The starting design is a 125-residue nanobody with no reliably predicted way of sitting on its target, an HTH dtxR-type domain-containing protein from the Terrabacteria group. Every structure and binding outcome described here is computed, and none is measured.

Target sequence: MQIHESAEDYLEKILMLREENGHVRSVEIANAMGYSKPSISIAMKHLRENGLVRMDTENFIYLTEEGEAIASRIYDRHQTLTQLFVKLGVPSDIAERDACKVEHDLSPESFAALKECSRRL

Starting nanobody sequence: QVQLVESGGGSVQAGGSLRLSCAASGQASRRRVRGWFRQAPGKEREGVAALDKMTLAEYYADSVKGRFTVSLDNAKNTVYLQMNSLKPEDTALYYCAAFSSKKSITLLPADVAYWGQGTQVTVSA

Co-folded model of the target and the binder:
Amino acid sequence: MQIHESAEDYLEKILMLREENGHVRSVEIANAMGYSKPSISIAMKHLRENGLVRMDTENFIYLTEEGEAIASRIYDRHQTLTQLFVKLGVPSDIAERDACKVEHDLSPESFAALKECSRRL
Amino acid sequence: QVQLVESGGGSVQAGGSLRLSCAASGQASRRRVRGWFRQAPGKEREGVAALDKMTLAEYYADSVKGRFTVSLDNAKNTVYLQMNSLKPEDTALYYCAAFSSKKSITLLPADVAYWGQGTQVTVSA
């Protein structure tokens, strides 16, 4: 199923897997997102064609400079919102899931305000 | 290229306090779980504390609970270990660590992807 697949979701997942494991391959993305290998192959092809990722001869996936910028922006939102929810008393697994639901939708102004609020807590 | 740099070690009398810092760069700075290990002479390296940067979850060895606190400064990409009520048995070489996985934090050396060089902490009676 491909209904809500977006470049930002893939780029964020690549960055998160890199943060967790140090390297990223297509199979890890497929497992983490629950998608088939053909679906991931199609998505990675699109990301490569748009200059957002590259793959080496051993099928390791790397973010390009542009891909890193997009992924880092969304990752910062994910981390900020997860930490905010945890500080407010939300269990960590629920906090991470709910951060995913919100992180793409906030205006830069609202996110900046939430980040400052979270820092003070 | 990839680096964890500890600072803040030194000598202190029992009951005293020290604060260790660990600045990260490169791939180590991107690891979600950061922590501290220590090794006393003649002993195996043992886990002390860890912090999950995503959830702010803190993990401690039983021997340091209530006395040590791990914390994070995201802006400086720096993790701290505040050590209070120090005892002679806390004397060790303290290592900053960046873990290879966020899966269940067990404070085991095998779970560490990157190590610092270590900073000496000496607690005299």

Positions are counted sequentially along each chain, without an antibody numbering scheme. All edits are in the binder, and each round begins from the best design so far, called the current lead.

In round 1, if K to T at position 53, M to S at position 54 and S to K at position 100 are applied together, predicted binding goes down. Neither design has a dependable pose, so contacts cannot explain the loss.

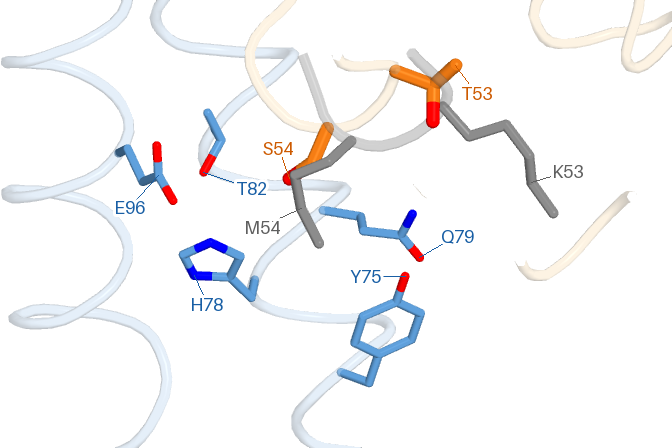
The edits at positions 53 (K to T) and 54 (M to S) near target Y75, H78 and Q79, with old side chains gray, new ones orange and target residues blue. These views use one predicted model apiece and draw its polar contacts as dashes; the description keeps to bonds found in a majority of the models.

Round 2 makes M to Y at position 54 and L to W at position 56: predicted binding deteriorates versus the current lead. Both edits add aromatic bulk to CDR2, but the placement stays uncertain and neither can be singled out.

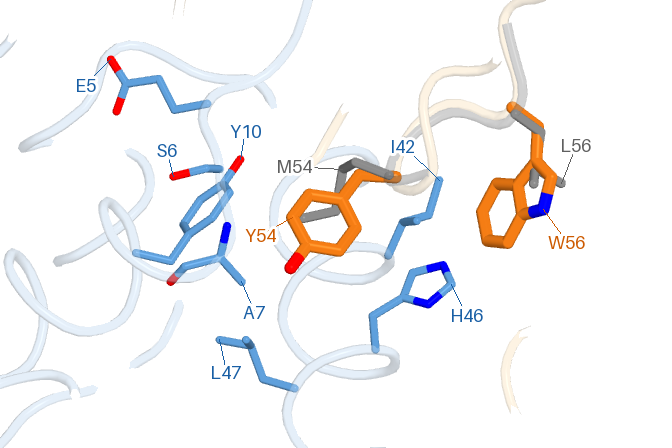
M to Y at position 54 and L to W at position 56 near target Y10, I42 and H46, with the old binder laid onto the new pose.

In round 3, the computed verdict on R to H at position 31, R to S at position 32 and L to M at position 56 is reduced binding. CDR1 gives up positive charge, though without a settled pose the cause is unknown.

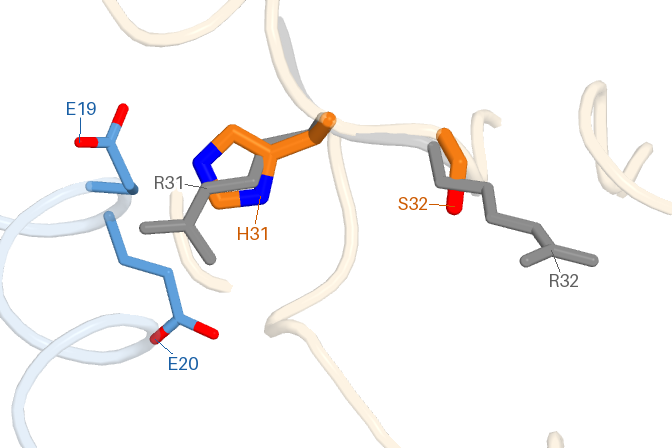
R to H at position 31 and R to S at position 32 near target E19 and E20, with the old binder laid onto the new pose.

On the prediction for round 4, A to K at position 57 would make binding about the same. The added CDR2 charge leaves the pose unresolved, and the edit is not kept.

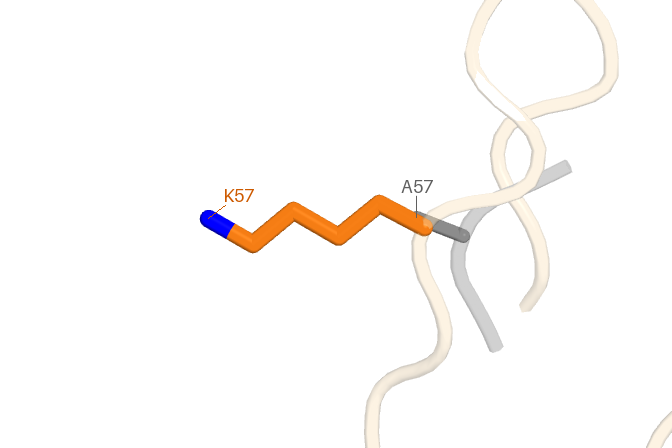
A to K at position 57, with no target residue close enough to draw.

Against the target, round 5's variant, L to K at position 56, is predicted to perform worse than the current lead. This may reflect a preference for a hydrophobic side chain here, but no reliable contacts support that reading. The starting design remains the lead.

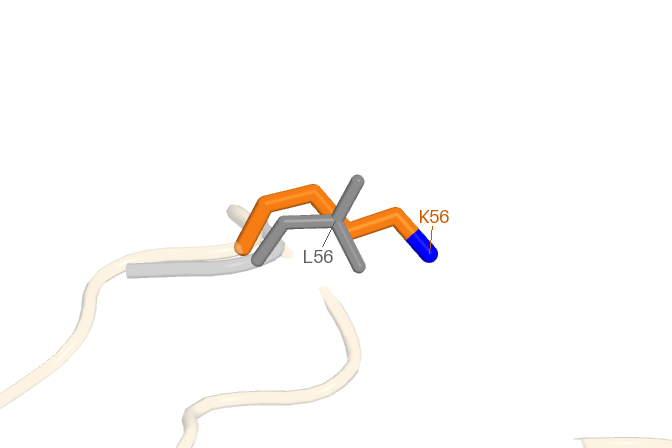
L to K at position 56, with the old binder laid onto the new pose and no target residue in range.

In round 6, K to T at position 53 renders the binder more potent in predicted binding. A credible pose appears, with the backbone of T53 hydrogen bonding to target Q83. Replacing a long, charged side chain with a short, polar one plausibly lets CDR2 settle against that helix. The edit is carried forward, and its gain here suggests that the other edits were the liability in round 1.

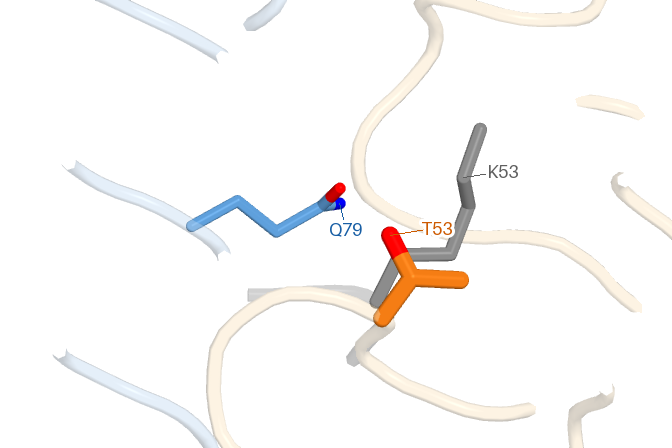
K to T at position 53, beside target Q79.

If round 7's M to F at position 54 is applied, binding is expected to go down. In the lead, M54 rests against target Y75, H78, Q79, T82 and E96, and with F the pose becomes uncertain. Flexible methionine may be easier to accommodate than a rigid ring in this particular design.

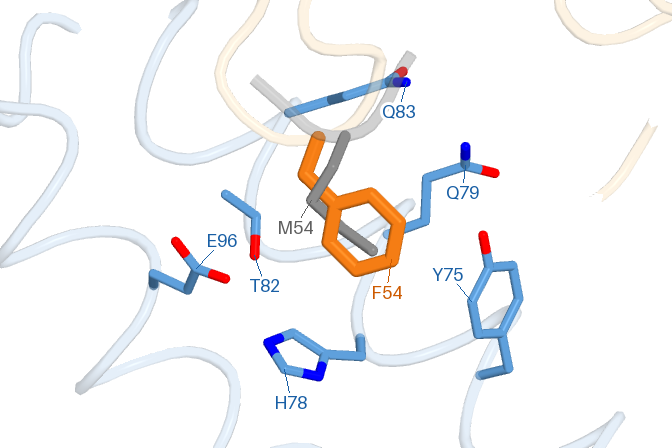
M to F at position 54, among target Y75, H78, Q79, T82 and E96.

Round 8 makes S to I at position 29 and R to Y at position 30, both in CDR1: predicted binding improves over the current lead. R30 forms salt bridges with target E19 and E68, but also sits near the like charge of target R18. Y30 instead lies against target L15, E19, S72 and Y75, plausibly trading mixed electrostatics for a better-fitting surface. Position 29 makes no lasting contact before or after. The contacts point to Y30, although this round does not separate the edits, and both are kept.

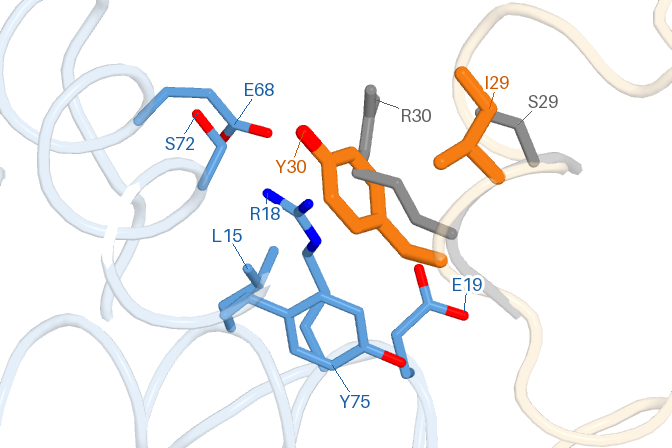
S to I at position 29 and R to Y at position 30, near target L15, R18, E19, S72 and Y75.

In round 9, the modelled verdict on M to I at position 54 is essentially unchanged binding. I54 still meets target Y75, H78, Q79 and T82 but no longer reaches E96, suggesting that this last contact adds little. The lead retains M54.

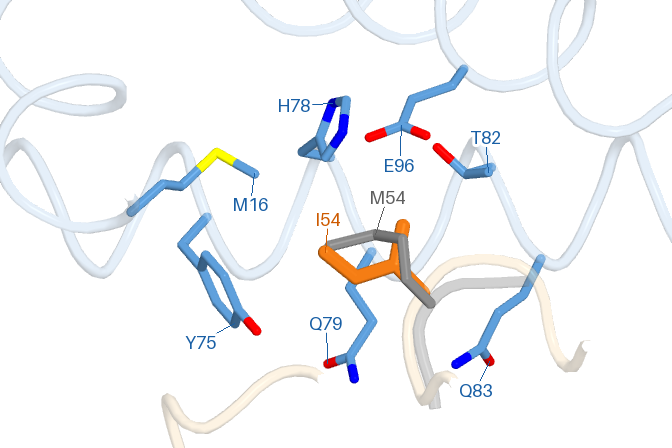
M to I at position 54, among target Y75, H78, Q79, T82 and E96.

On the prediction for round 10, Y to E at position 30 with T to A at position 55 would make binding much weaker. In the lead, Y30 covers the patch around target L15 and Y75, and T55 touches target S92. The variant has no trustworthy pose. Swapping a ring for an acid near target E19 is a likely cause, but the smaller side chain at 55 may contribute.

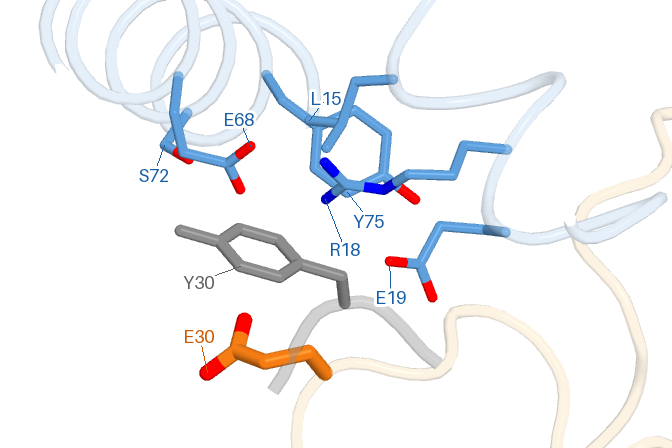
Y to E at position 30, near target L15, E19, E68 and Y75.

Against the target, round 11's variant, L to Y at position 56, is predicted to perform far worse than the current lead. L56 nestles against target Q83 and K87, whose side chains offer nonpolar stretches beneath their polar tips. With Y the placement is no longer reliable, perhaps because the ring is too large for that spot.

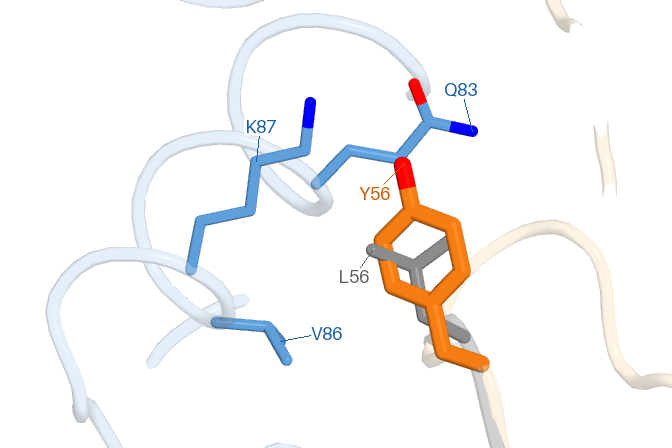
L to Y at position 56, beside target Q83, V86 and K87.

In round 12, M to F at position 54 renders the binder more potent in predicted binding. F54 keeps the packing with target Y75, H78, Q79 and T82, gives up E96, and gains a hydrogen bond between its backbone and that of target Q83. The backbone of binder Y30 also gains a hydrogen bond to target Y75. The same edit lost ground in round 7, and the backgrounds differ only by I29 and Y30. One inference is that the ring helps once CDR1 is seated against the same Y75. F54 joins the lead.

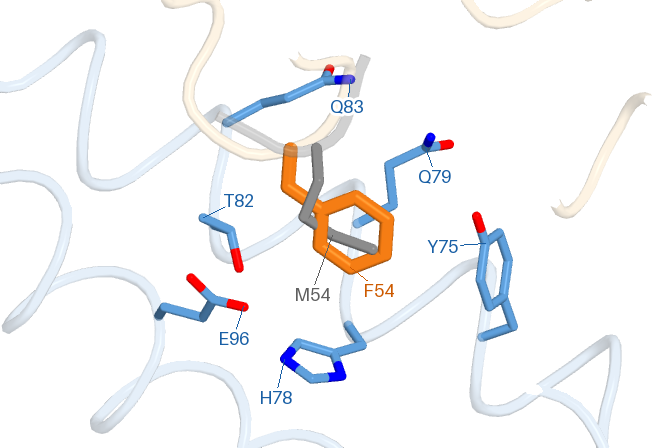
M to F at position 54, among target Y75, H78, Q79, T82 and Q83.

If round 13's Y to N at position 30, F to I at position 54 and L to V at position 56 are applied, predicted binding goes down sharply. All three side chains shrink and the pose becomes doubtful. Losing both rings around target Y75 probably matters, along with shortening the reach toward target Q83 and K87, but their shares cannot be separated.

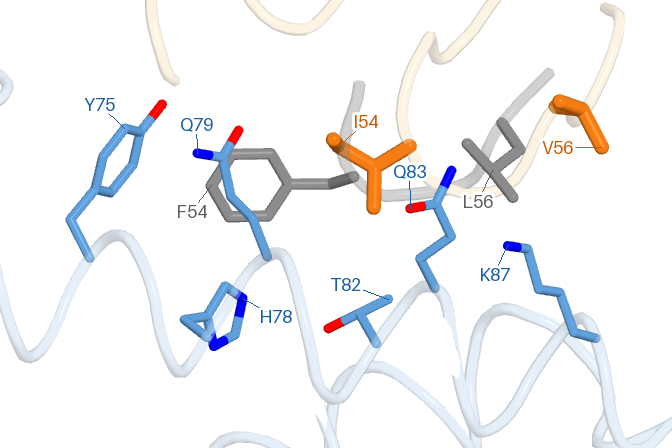
F to I at position 54 and L to V at position 56, along target Y75, Q79, Q83 and K87.

Round 14 makes I to T at position 29, L to I at position 56 and Y to F at position 114: predicted binding deteriorates versus the current lead. Position 29 only grazes target Y75 either way, I56 adds target V86 to Q83 and K87, and F114 loses a faint contact with target E19. Elsewhere, binder Q27 exchanges its hydrogen bond to target R18 for packing with E19, binder R31 stops packing there, and binder Y30 gains a hydrogen bond to target S72. These mixed changes give no clear explanation.

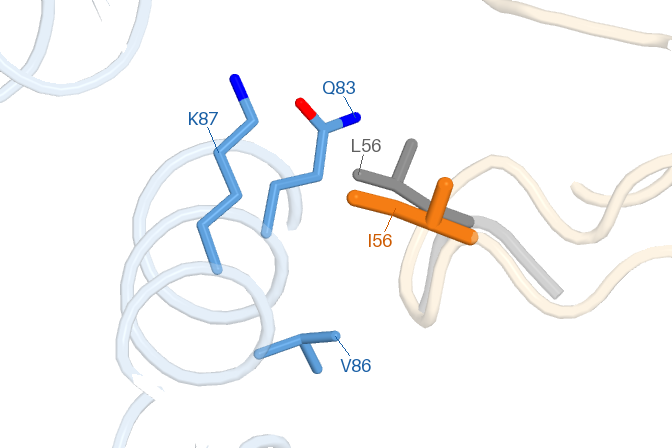
L to I at position 56, beside target Q83, V86 and K87.

In round 15, the computed verdict on R to Y at position 32 with F to Y at position 54 is greatly reduced binding. The lead's R32 forms a salt bridge with target E96, which tyrosine cannot replace, and Y54 adds a hydroxyl to a ring that packs against the target helix. Either could account for the failure to find a convincing pose.

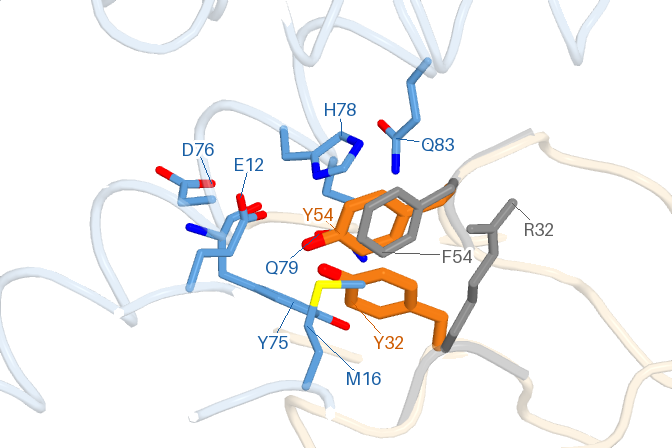
R to Y at position 32 and F to Y at position 54 near target M16, Y75 and H78, with the variant laid onto the earlier pose.

On the prediction for round 16, R to A at position 31, A to K at position 57 and L to K at position 108 would make binding stronger. R31 has a salt bridge, packing and a hydrogen bond with target E19, whereas A31 merely brushes target Y75. Positions 57 and 108 have no persistent target contact before or after. Binder Y114 gains a hydrogen bond to the E19 backbone, so removing the arginine may open that loop to CDR3. The new lysines could also suit an acidic target from a distance. No edit can take sole credit, and all three are kept.

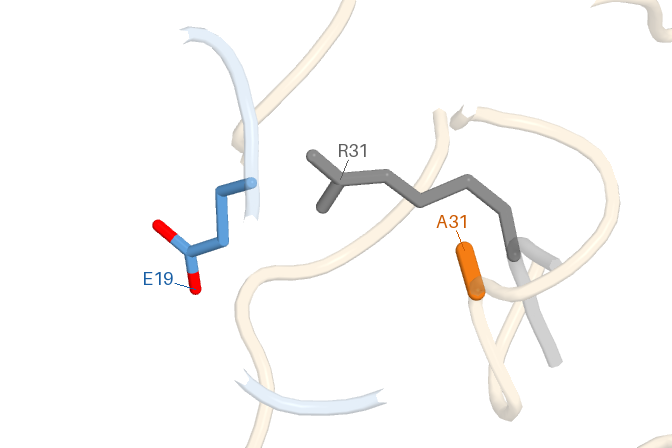
R to A at position 31, beside target E19.

Against the target, round 17's variant, with Y to I at position 30, T to V at position 53 and F to L at position 54, is predicted to perform far worse than the current lead. In the lead, T53 hydrogen bonds to target Q79, which valine's side chain cannot do, and F54 now also reaches target M16. That hydroxyl and both rings around target Y75 go at once, leaving no dependable pose and no way to divide the blame.

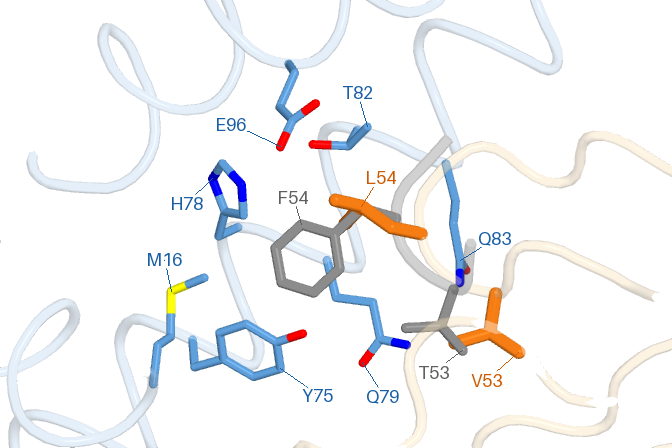
T to V at position 53 and F to L at position 54, near target M16, Y75, Q79 and Q83.

In round 18, I to S at position 29 renders the binder more potent in predicted binding. The backbone hydrogen bond from I29 to target Y75 gives way to a glancing contact, but CDR3 gains: S100 hydrogen bonds to target E19, and K102 lies against E19 and forms a salt bridge with target E28. The benefit seems indirect, perhaps through a shift in how the loops sit. Restoring the original serine also supports Y30 as the useful edit in round 8, and the edit is kept.

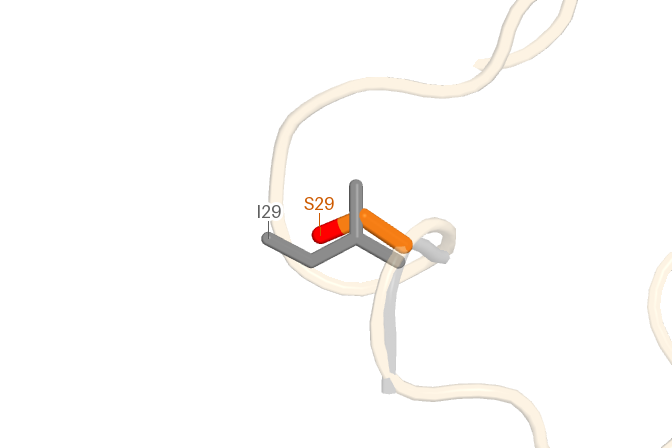
I to S at position 29, with no target residue close enough to draw.

This last design is the best overall, with a confidently modelled interface and far better predicted binding than the start. It differs from the start by Y30, A31, T53, F54, K57 and K108.

Final nanobody sequence: QVQLVESGGGSVQAGGSLRLSCAASGQASYARVRGWFRQAPGKEREGVAALDTFTLKEYYADSVKGRFTVSLDNAKNTVYLQMNSLKPEDTALYYCAAFSSKKSITLKPADVAYWGQGTQVTVSA

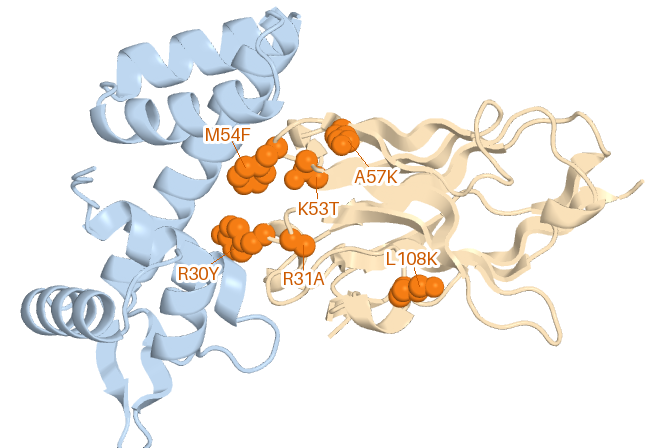
The final complex, with the target pale blue, the binder pale orange and side chains that differ from the start as orange spheres.

For this target, the predictions favor a binder that grips the helical surface from Y75 to K87. Binder position 53 suits a short polar side chain, with T hydrogen bonding to target Q79 and, through its backbone, to Q83. Position 54 suits a hydrophobic residue against target Y75, H78, Q79 and T82, preferably F once the binder's Y30 is packed against target L15, S72 and Y75. Binder L56 covers target Q83 and K87, supported by T55 at target S92 and framework N74 at target Q83.

Around this core, the modelled interface is largely polar. Binder R32 pairs with target E96 and K102 with target E28, while binder Q27, S100, S101 and Y114 hydrogen bond along the target's stretch from L15 to E20. Small residues at binder positions 29 and 31 accompany the best predictions. The predictions argue against K at 53 and against K or Y at 56. Less directly, since the edits came in groups, they also disfavor losing the ring at 30, removing the positive charge at 32, or placing S or Y at 54.